# Notebook: a minibinder against a hemerythrin-like domain protein

Target, the hemerythrin-like domain-containing protein from *Halotalea alkalilenta*: MQTTSQLRQDHANMARLLHVLSLKQRSLVEGQRPNFRLVREVIDYILDYMEEFMIPLETLCGDRMVEQDAQAAELVNRLARDYTELRQRLSLVSEDLDSILNDVVIPIDRFADRLRDYIEAHRAYLRIEREEFFPLIEQRLSEAEYHQLCDALLSDAEGRLSELKHEYPQLYREFREAPEAA

Starting binder, a 66-residue minibinder: SREERRRRRRERYRAAGGEDRAEYIAALRELAKVIFTDSADEDRFIFIDSRALGLTPSELRSKLGI

The predicted pose of the binder on its target:
């Protein structure tokens, strides 16, 4: 059982969502109009998921690894910079999408380009996570240390996770515990 | 910000009349088809989107038919 099994499942879910967006980007390039409401909801879900779960947990893991081994800092800093970059690209996509959904005319070629650039940046981020960051976590953090960091996240994010405990007991248990067979 | 994004989603959902709200629910069902691989994925989706829409988890499950 890998310590990071839940992170790897979440990573796979992000890759599937980026694939949906890439199909919509291809439709735009081919002159078709995709379901922009679906695109809006996919992007909002990605942002919530990344900012409520993925990034906070990765940040705690990265900080712990750097405390134990300063050589981890290069990868951790690279991930932080890469996320800042992709977040900026996603903001540009969000702005154009808000305009589209409010019937404000915008250059559709610009939106398609911004969407492509965001997808490429996020896919690059996912690749570094899978190929470098998750293996480093597995190598440097024990299962007990990983769960301690998960508990620290819950303690620091009262508003984010207290609703989980009350409304989603199964999900709360799985977020706090090592993953079982998915 | 996250709070502003959620406020906007709630406004879109609540401001929409019947067919527009049905379109939002249909979009959420399409999204759910992409991410559901087990009950944990469903619970994560319900947790995130019920908060974003200003619904209880039970209300959202009811709207989605799950």
């Amino acid at each position: 059982m890998q310590t990071t099994s839940q992170l790897r499942q979440d990573h796979a879910n992000m890759a599937r969502l980026l694939h949906v967006l890439s199909l919509k980007q291809r439709s735009l390039v081919e002159g078709q109009r995709p379901n922009f409401r679906l695109v809006r909801e996919v992007i909002d879900y990605i942002l919530d998921y990344m900012e409520e779960f993925m990034i906070p947990l990765e940040t705690l893991c990265g900080d712990r690894m750097v405390e134990q081994d300063a050589q981890a800092a290069e990868l951790v800093n690279r991930l932080a910079r890469d996320y800042t970059e992709l977040r900026q690209r996603l903001s540009l996509v969000s702005e154009d999408l808000d305009s589209i959904l409010n019937d404000v005319v915008i250059p559709i070629d610009r939106f398609a380009d911004r969407l492509r650039d965001y997808i490429e940046a996020h896919r690059a981020y996912l690749r570094i996570e899978r190929e470098e960051f998750f293996p480093l976590i597995e190598q440097r953090l024990s299962e007990a240390e990983y769960h301690q960091l998960c508990d620290a996240l819950l303690s620091d994010a009262e508003g984010r996770l207290s609703e989980l405990k009350h409304e989603y007991p199964q999900l709360y248990r799985e977020f706090r515990e090592a993953p079982e067979a998915a | 910000s996250r709070e502003e994004r959620r406020r906007r989603r709630r406004e879109r959902y609540r401001a929409a009349g019947g067919e527009d709200r049905a379109e939002y629910i249909a979009a959420l069902r399409e999204l759910a088809k992409v991410i559901f691989t087990d009950s944990a994925d469903e619970d994560r989706f319900i947790f995130i989107d019920s908060r974003a829409l200003g619904l209880t988890p039970s209300e959202l499950r009811s709207k989605l038919g799950i």

The structures and the binding outcomes below all come from computation; nothing here was measured at the bench.

The target site is made mostly of helices. One stretch is strongly acidic, with E41, D44, D48, E51 and E52, and is broken up by the basic residues R37, R40 and R87. Beside it lie greasy and aromatic residues: L17, L38, V42, Y45, F53, L164, Y168, L171 and F175. Q6, Q9, D10 and N13 add a polar patch. A binder therefore has to match charge in one place and bury nonpolar surface in another.

## A27I, I35V and D41S

The first variant swaps A27 and I35 on binder helix 2 and D41 on helix 3. Together the swaps are predicted to improve binding, and all three are carried forward. The starting design has no reliable predicted pose, so there are no earlier contacts to compare. In the new pose, I27 rests against target R37, L38 and E41, V35 sits against N13 and L17, and S41 hydrogen-bonds to N13. Nonpolar side chains near L17 and L38, and a small polar one beside N13, are plausible matches, but the trial cannot say which swap matters most.

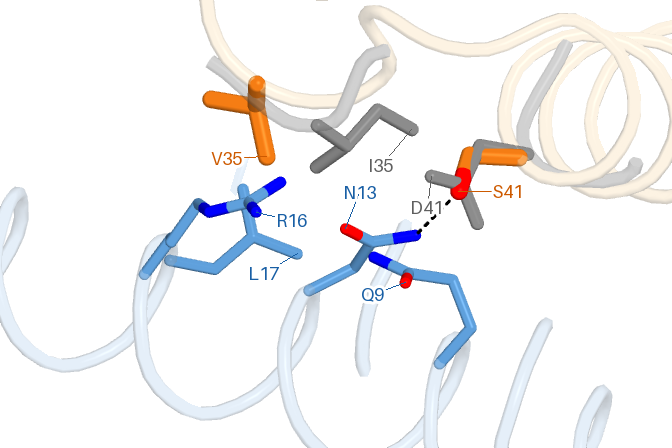
Close-up of I35V and D41S, with old side chains in gray, new ones in orange and target residues Q9, N13, R16 and L17 in blue. Throughout, dashed lines are the polar contacts of just the one model drawn; the discussion ignores those that don't recur across predictions.

## R2E and R44K

This variant reverses the charge at R2 on helix 1 and trades one basic residue for another at R44 on helix 3. The pair scores below the best design so far and is set aside. Before the swaps, R2 forms a salt bridge with target E52, while R44 forms one with D10 and also lies against Y49 and F53. The variant has no dependable pose, so the fate of these contacts is unknown. With two swaps made at once, the cause stays open.

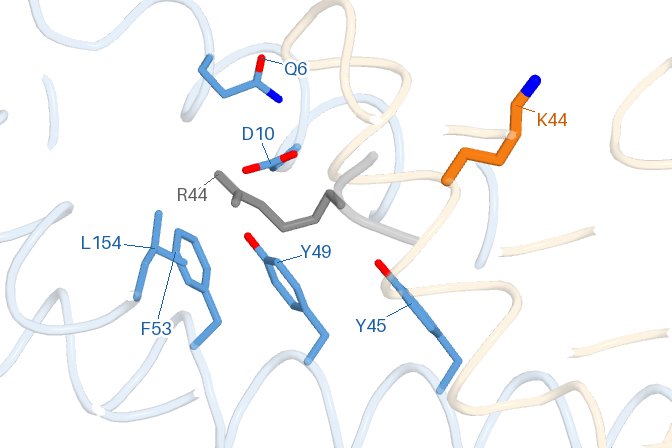
Close-up of R44K, with target residues Q6, D10, Y45, Y49, F53 and L154.

## A40D, S41D and K63I

Here A40 and S41, neighbors on helix 3, both become aspartate, and K63 on helix 4 becomes isoleucine. The variant is predicted to impair binding, so the best design so far stands. A40 had only slight contact with target Q6, S41 hydrogen-bonded to N13, and K63 had no lasting contact. No trustworthy pose shows what replaces them. One possible reason is that two new negative charges sit poorly in a region that also holds the target's acidic D10, though K63I may contribute.

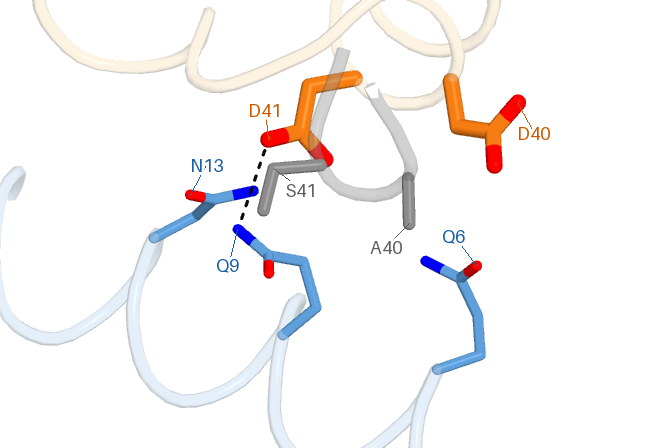
Close-up of S41D and A40D, with target residues Q6, Q9 and N13.

## K63R

Now K63 on helix 4 is swapped alone, for arginine. The variant scores below the best design so far and is not kept. Lysine and arginine are both positively charged, and K63 had no stable target contact to lose. The swapped design has no clear predicted pose either, so the contacts do not explain this result.

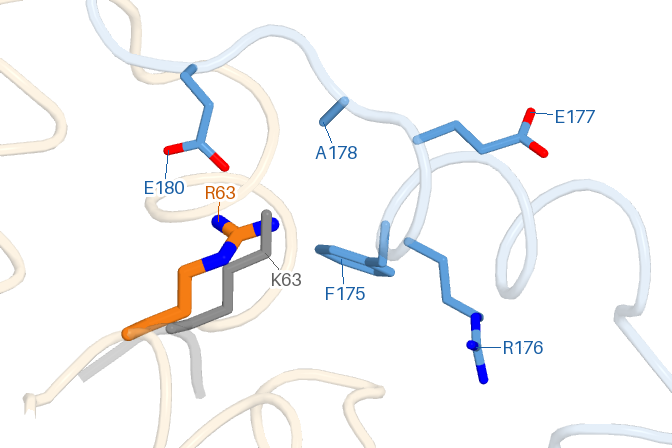
Close-up of K63R, with target residues F175, R176, E177, A178 and E180.

## L31I and D38T

This variant reshapes a nonpolar side chain at L31 on helix 2 and replaces the charged D38, in the loop before helix 3, with threonine. Binding is predicted to improve, and both swaps are carried forward. L31 touched only target V42; I31 touches E41, V42 and Y45. D38 had a marginal contact with Q9, whereas T38 hydrogen-bonds to Q6. Nearby, T37 now meets Q9, and S41 hydrogen-bonds to Q6 and D10, although R44 loses its packing against D10. An uncharged polar side chain may suit the glutamines better than aspartate does, but the two swaps are not separated.

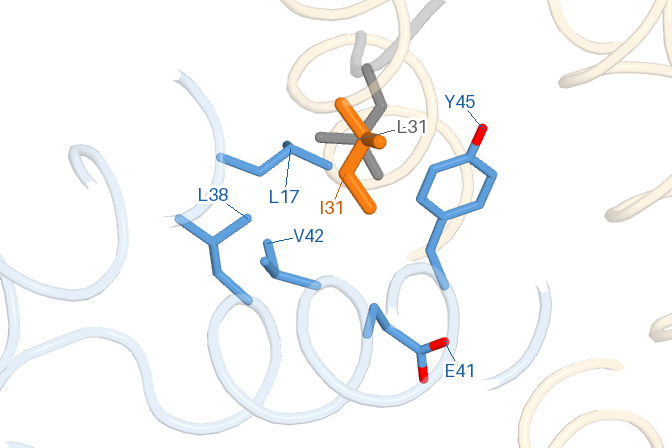
Close-up of L31I, with target residues L17, L38, E41, V42 and Y45.

## R51K

R51, on helix 3, becomes lysine. The variant scores above the best design so far and replaces it. R51 formed a salt bridge with target E52 and lay against F175, with the like-charged R160 nearby. In the new pose K51 shows only the closeness to R160. Elsewhere, binder F47 gains contact with L171, and D49 with Y45. The swap keeps the positive charge but appears to lose more at its own position than it gains, so the contacts give no clear reason for the better prediction.

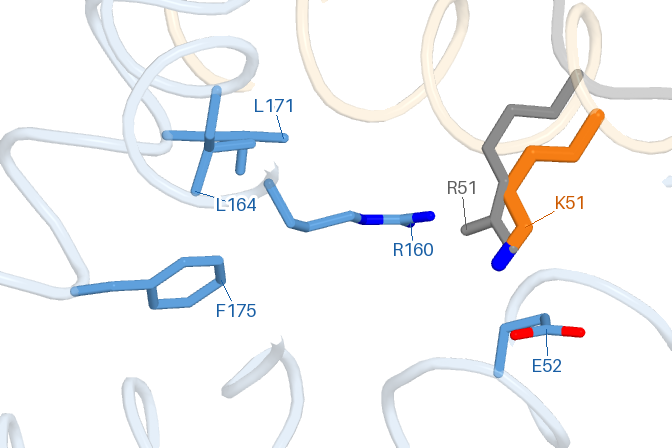
Close-up of R51K, with target residues E52, R160, L164, L171 and F175.

## R5V and D20W

Two charged residues become nonpolar: R5 on helix 1 and D20 on helix 2. The variant is predicted to impair binding badly, and neither swap is kept. R5 forms salt bridges with target D48 and E51 and rests on D44 and L47, despite R87 being close by. D20 forms a salt bridge with R37. Neither valine nor tryptophan carries a charge to replace these pairings, which probably accounts for at least part of the loss. The variant yields no reliable pose.

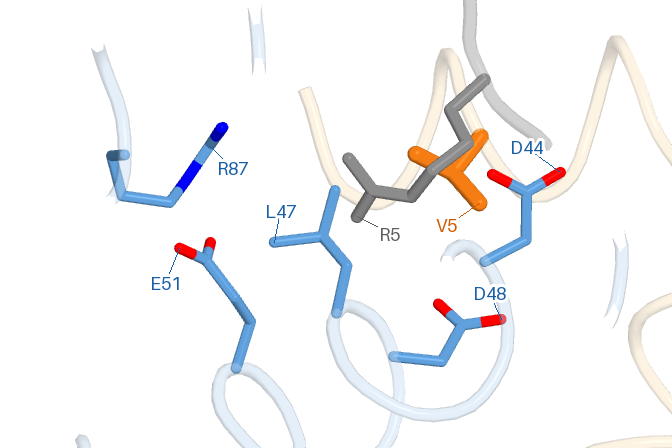
Close-up of R5V, with target residues D44, L47, D48, E51 and R87.

## R61V

At R61 on helix 4, a long basic side chain becomes a short nonpolar one. This variant scores far below the best design so far and is dropped. R61 made only a minor contact with target E167, and V61 makes no lasting one. The larger changes are elsewhere: D43 loses its contact with Y168 and its hydrogen bond to the backbone of Q170, and S39 leaves Q170. New contacts form from D43 to K165, F47 to A157 and P57 to L164. The losses around D43 may explain the drop, but why a swap at R61 would cause them is not clear.

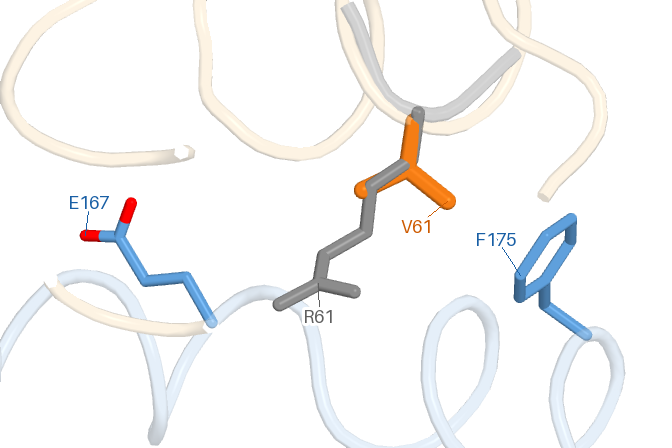
Close-up of R61V, with target residues E167 and F175.

## R9Y, Y24F and R44N

The swaps fall on three helices: R9 on helix 1, Y24 on helix 2 and R44 on helix 3. Predicted binding is far worse, and all three are discarded. R9 forms salt bridges with target E41 and D48, Y24 hydrogen-bonds to E41, and R44 forms salt bridges with D10 and E174 while lying against Y49 and F53. Each swap removes a positive charge or a hydroxyl that faces acidic residues, which is a likely cost. With no dependable pose, the shares cannot be divided.

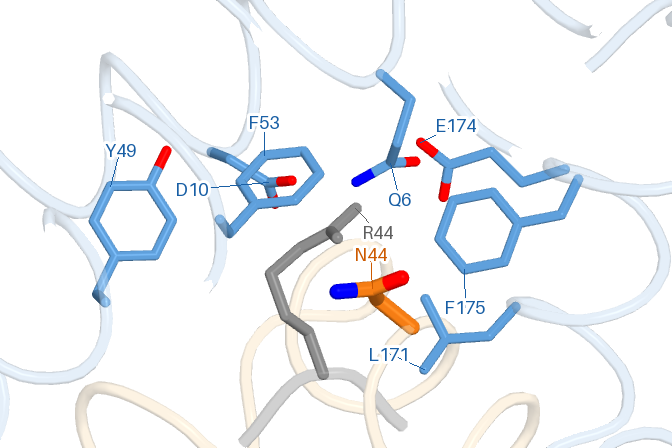
Close-up of R44N, with target residues Q6, D10, Y49, F53, L171, E174 and F175.

## A40G, F45L and F47D

All three swaps are on helix 3, where A40, F45 and F47 become glycine, leucine and aspartate. The variant is predicted to bind far less well, and the best design so far is unchanged. A40 touches target Q6 and Q170, F45 lies against Y45, and F47 meets Y168 and L171. Placing a charge at position 47, beside nonpolar surface, is the most obvious mismatch. The swaps came together, however, and no clear pose is available.

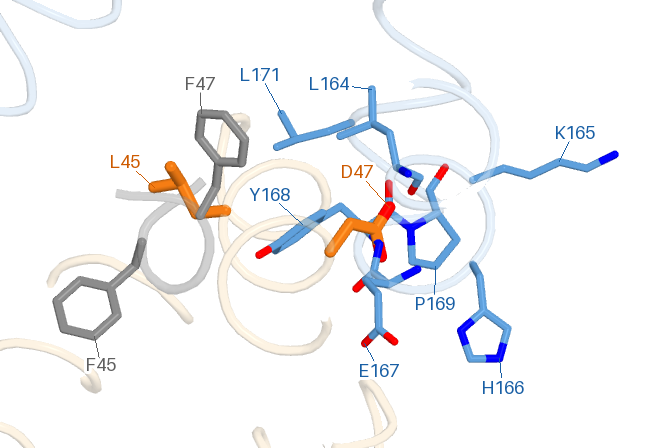
Close-up of F47D and F45L, with target residues L164, K165, H166, E167, Y168, P169 and L171.

## D43N

D43, on helix 3, becomes asparagine, close in size but uncharged. The variant scores below the best design so far and is not adopted. D43 rests against target Y168 and L171, and its side chain hydrogen-bonds to the backbone of Q170 and L171. N43 holds no lasting contact. S39 also loses Q170, and I46 and F47 both lose Y168. Since size barely changes, the negative charge itself seems to matter here.

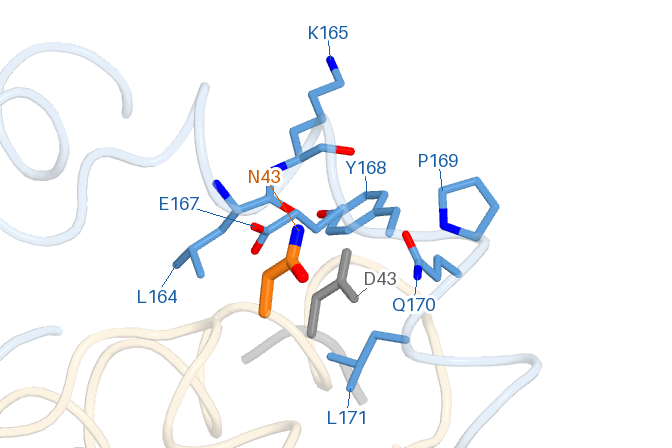
Close-up of D43N, with target residues L164, K165, E167, Y168, P169, Q170 and L171.

## D43L

The same aspartate now becomes leucine. Binding is predicted to be much weaker, and D43 stays. L43 does find nonpolar company in target L171 and F175, and R2 gains contact with E52. But the hydrogen bonds to the backbone of Q170 and L171 are gone, S39 leaves Q170, and S41 loses its hydrogen bonds to Q6 and D10. Leucine cannot hydrogen-bond through its side chain, so its greasy contacts probably do not make up for what aspartate provided.

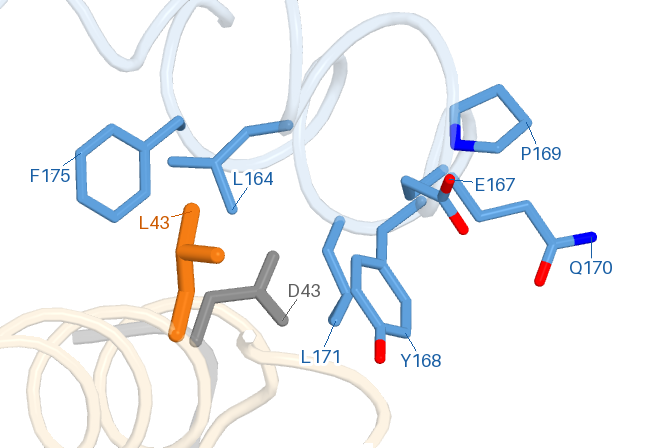
Close-up of D43L, with target residues L164, E167, Y168, P169, Q170, L171 and F175.

## R2E and R44K, on the newer background

The earlier pair returns, this time in a design that already carries L31I, D38T and R51K. It is predicted to improve binding by a large margin, and both swaps are carried forward. R2 had been hydrogen-bonding to the backbone of target E51. E2 instead forms a salt bridge with R87, though it also sits near the like-charged D48 and E51. K44 keeps the salt bridges to D10 and E174, stays against F53 and gains L171, while giving up Y49. R5 shifts too, gaining a salt bridge and a backbone hydrogen bond at D44 and losing its salt bridge with E51. The new pairing with R87 may help, but credit cannot be split between the swaps. The pair's earlier failure suggests that its value depends on the surrounding sequence.

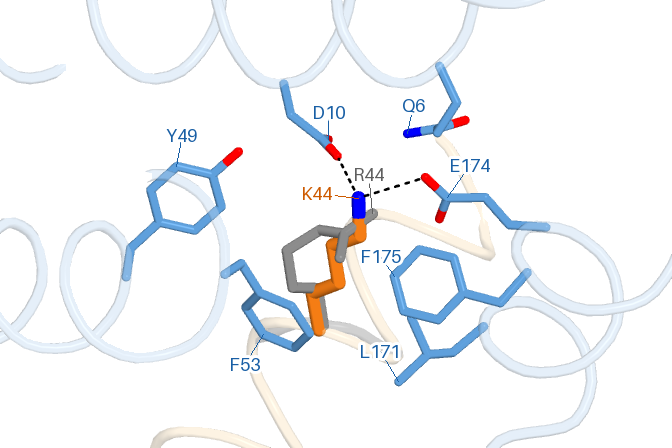
Close-up of R44K, with target residues Q6, D10, Y49, F53, L171, E174 and F175.

## Y24K, I48L and K51R

This variant changes Y24 on helix 2 along with I48 and K51 on helix 3. It scores far below the best design so far, and none of the swaps is kept. Y24 hydrogen-bonds to target E41 and lies against it. I48 fits among Y45, D48, Y49 and F53, and K51 forms a salt bridge with E52 near R160. No trustworthy pose follows, so the contacts cannot show which swap does the harm.

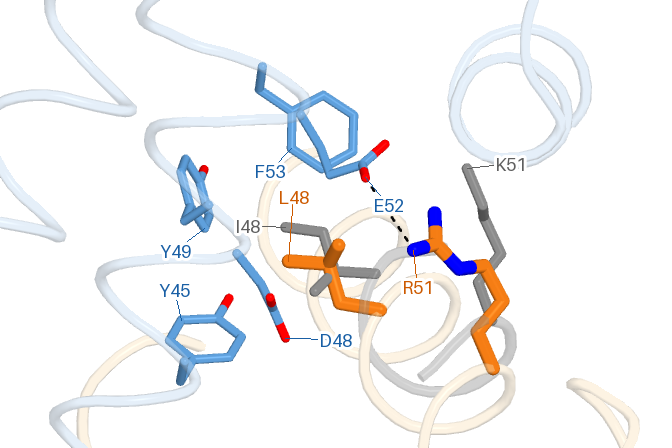
Close-up of I48L and K51R, with target residues Y45, D48, Y49, E52 and F53.

## R14E, Y24K and K51R

I48 is left alone here, and R14 on helix 1 becomes glutamate alongside Y24K and K51R. Predicted binding is again far worse, and the swaps are rejected. R14 has no lasting target contact before or after. K24 still touches target E41 and forms a salt bridge with it, and R51 reproduces the contacts of K51. Yet the whole pose shifts: E2 loses its salt bridge with R87, and R5 its hydrogen bond to the backbone of D44. Those losses on helix 1 may outweigh the new salt bridge.

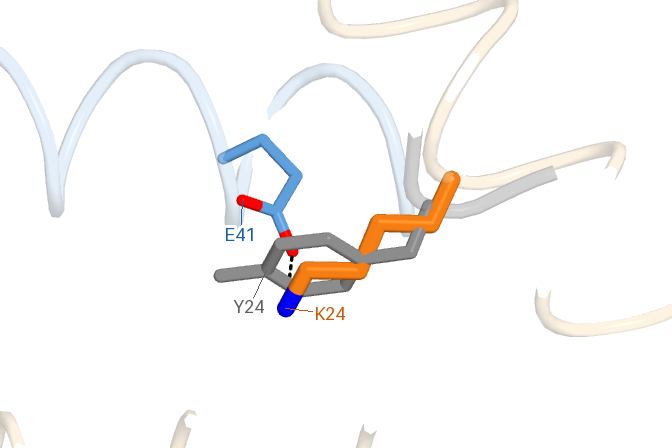
Close-up of Y24K, with target residue E41.

## R14E and Y24K

The same two swaps are made with K51 left in place. The variant is still predicted to bind far less well, so K51R is not needed for the failure. K24 again pairs with target E41. R9 gains a salt bridge with D44, and A40 gains contact with E174, but R5 loses its hydrogen bond and packing at D44, and R12 no longer lies against R40. Lysine supplies a charge but not tyrosine's aromatic ring, which may be part of the cost; R14E could also contribute.

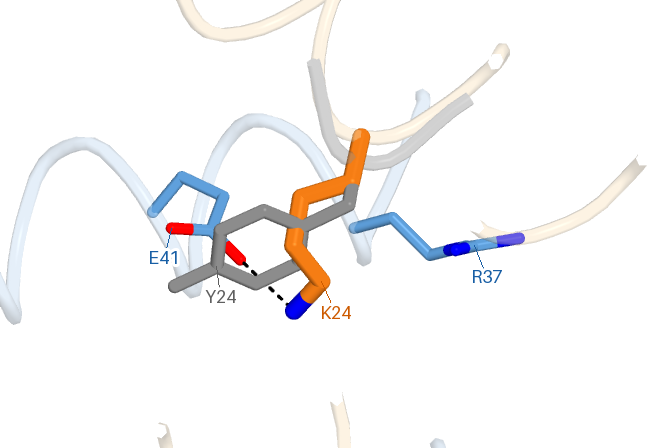
Close-up of Y24K, with target residues R37 and E41.

## The overall best design

The best design overall is the one that took up R2E and R44K on the newer background. It carries A27I, I35V, D41S, L31I, D38T, R51K, R2E and R44K, and is predicted to bind far better than the starting design.

Final binder: SEEERRRRRRERYRAAGGEDRAEYIAILREIAKVVFTTSASEDKFIFIDSKALGLTPSELRSKLGI

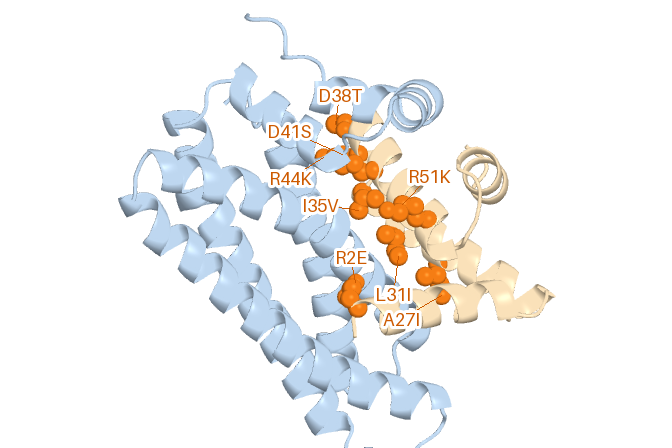
The whole final complex, with the target in pale blue, the binder in pale orange and the side chains that differ from the start as orange spheres.

## What this target wants from a binder

The predictions favor a basic helix 1 facing the target's acidic stretch. R5, R6, R9 and R12 form salt bridges among E41, D44 and D48, and the variants that remove R5 or R9 do badly, though always with other swaps. Acidic residues belong where the target turns basic: D20 and E23 pair with R37, and E2 with R87, the last proving useful only in the later background.

On helix 2, the predictions favor compact nonpolar side chains at I27, I31, V34 and V35, and tyrosine at Y24, where neither phenylalanine nor lysine appears in a successful variant. Small polar residues at T37, T38 and S41 suit Q6, Q9, D10 and N13.

On helix 3, D43 has the clearest evidence. Two single swaps show that neither a neutral look-alike nor a greasy replacement serves as well. F45, F47 and I48 fill the nonpolar and aromatic surface, and lysine at K44 and K51 appears in the best design.

What to avoid is a charge placed against the greasy surface, the loss of a charge that already has a partner, and the assumption that a new salt bridge guarantees a gain. Positions with little contact are not free either: K63R and R61V, each tried alone, are both predicted to impair binding, for reasons the contacts leave unclear.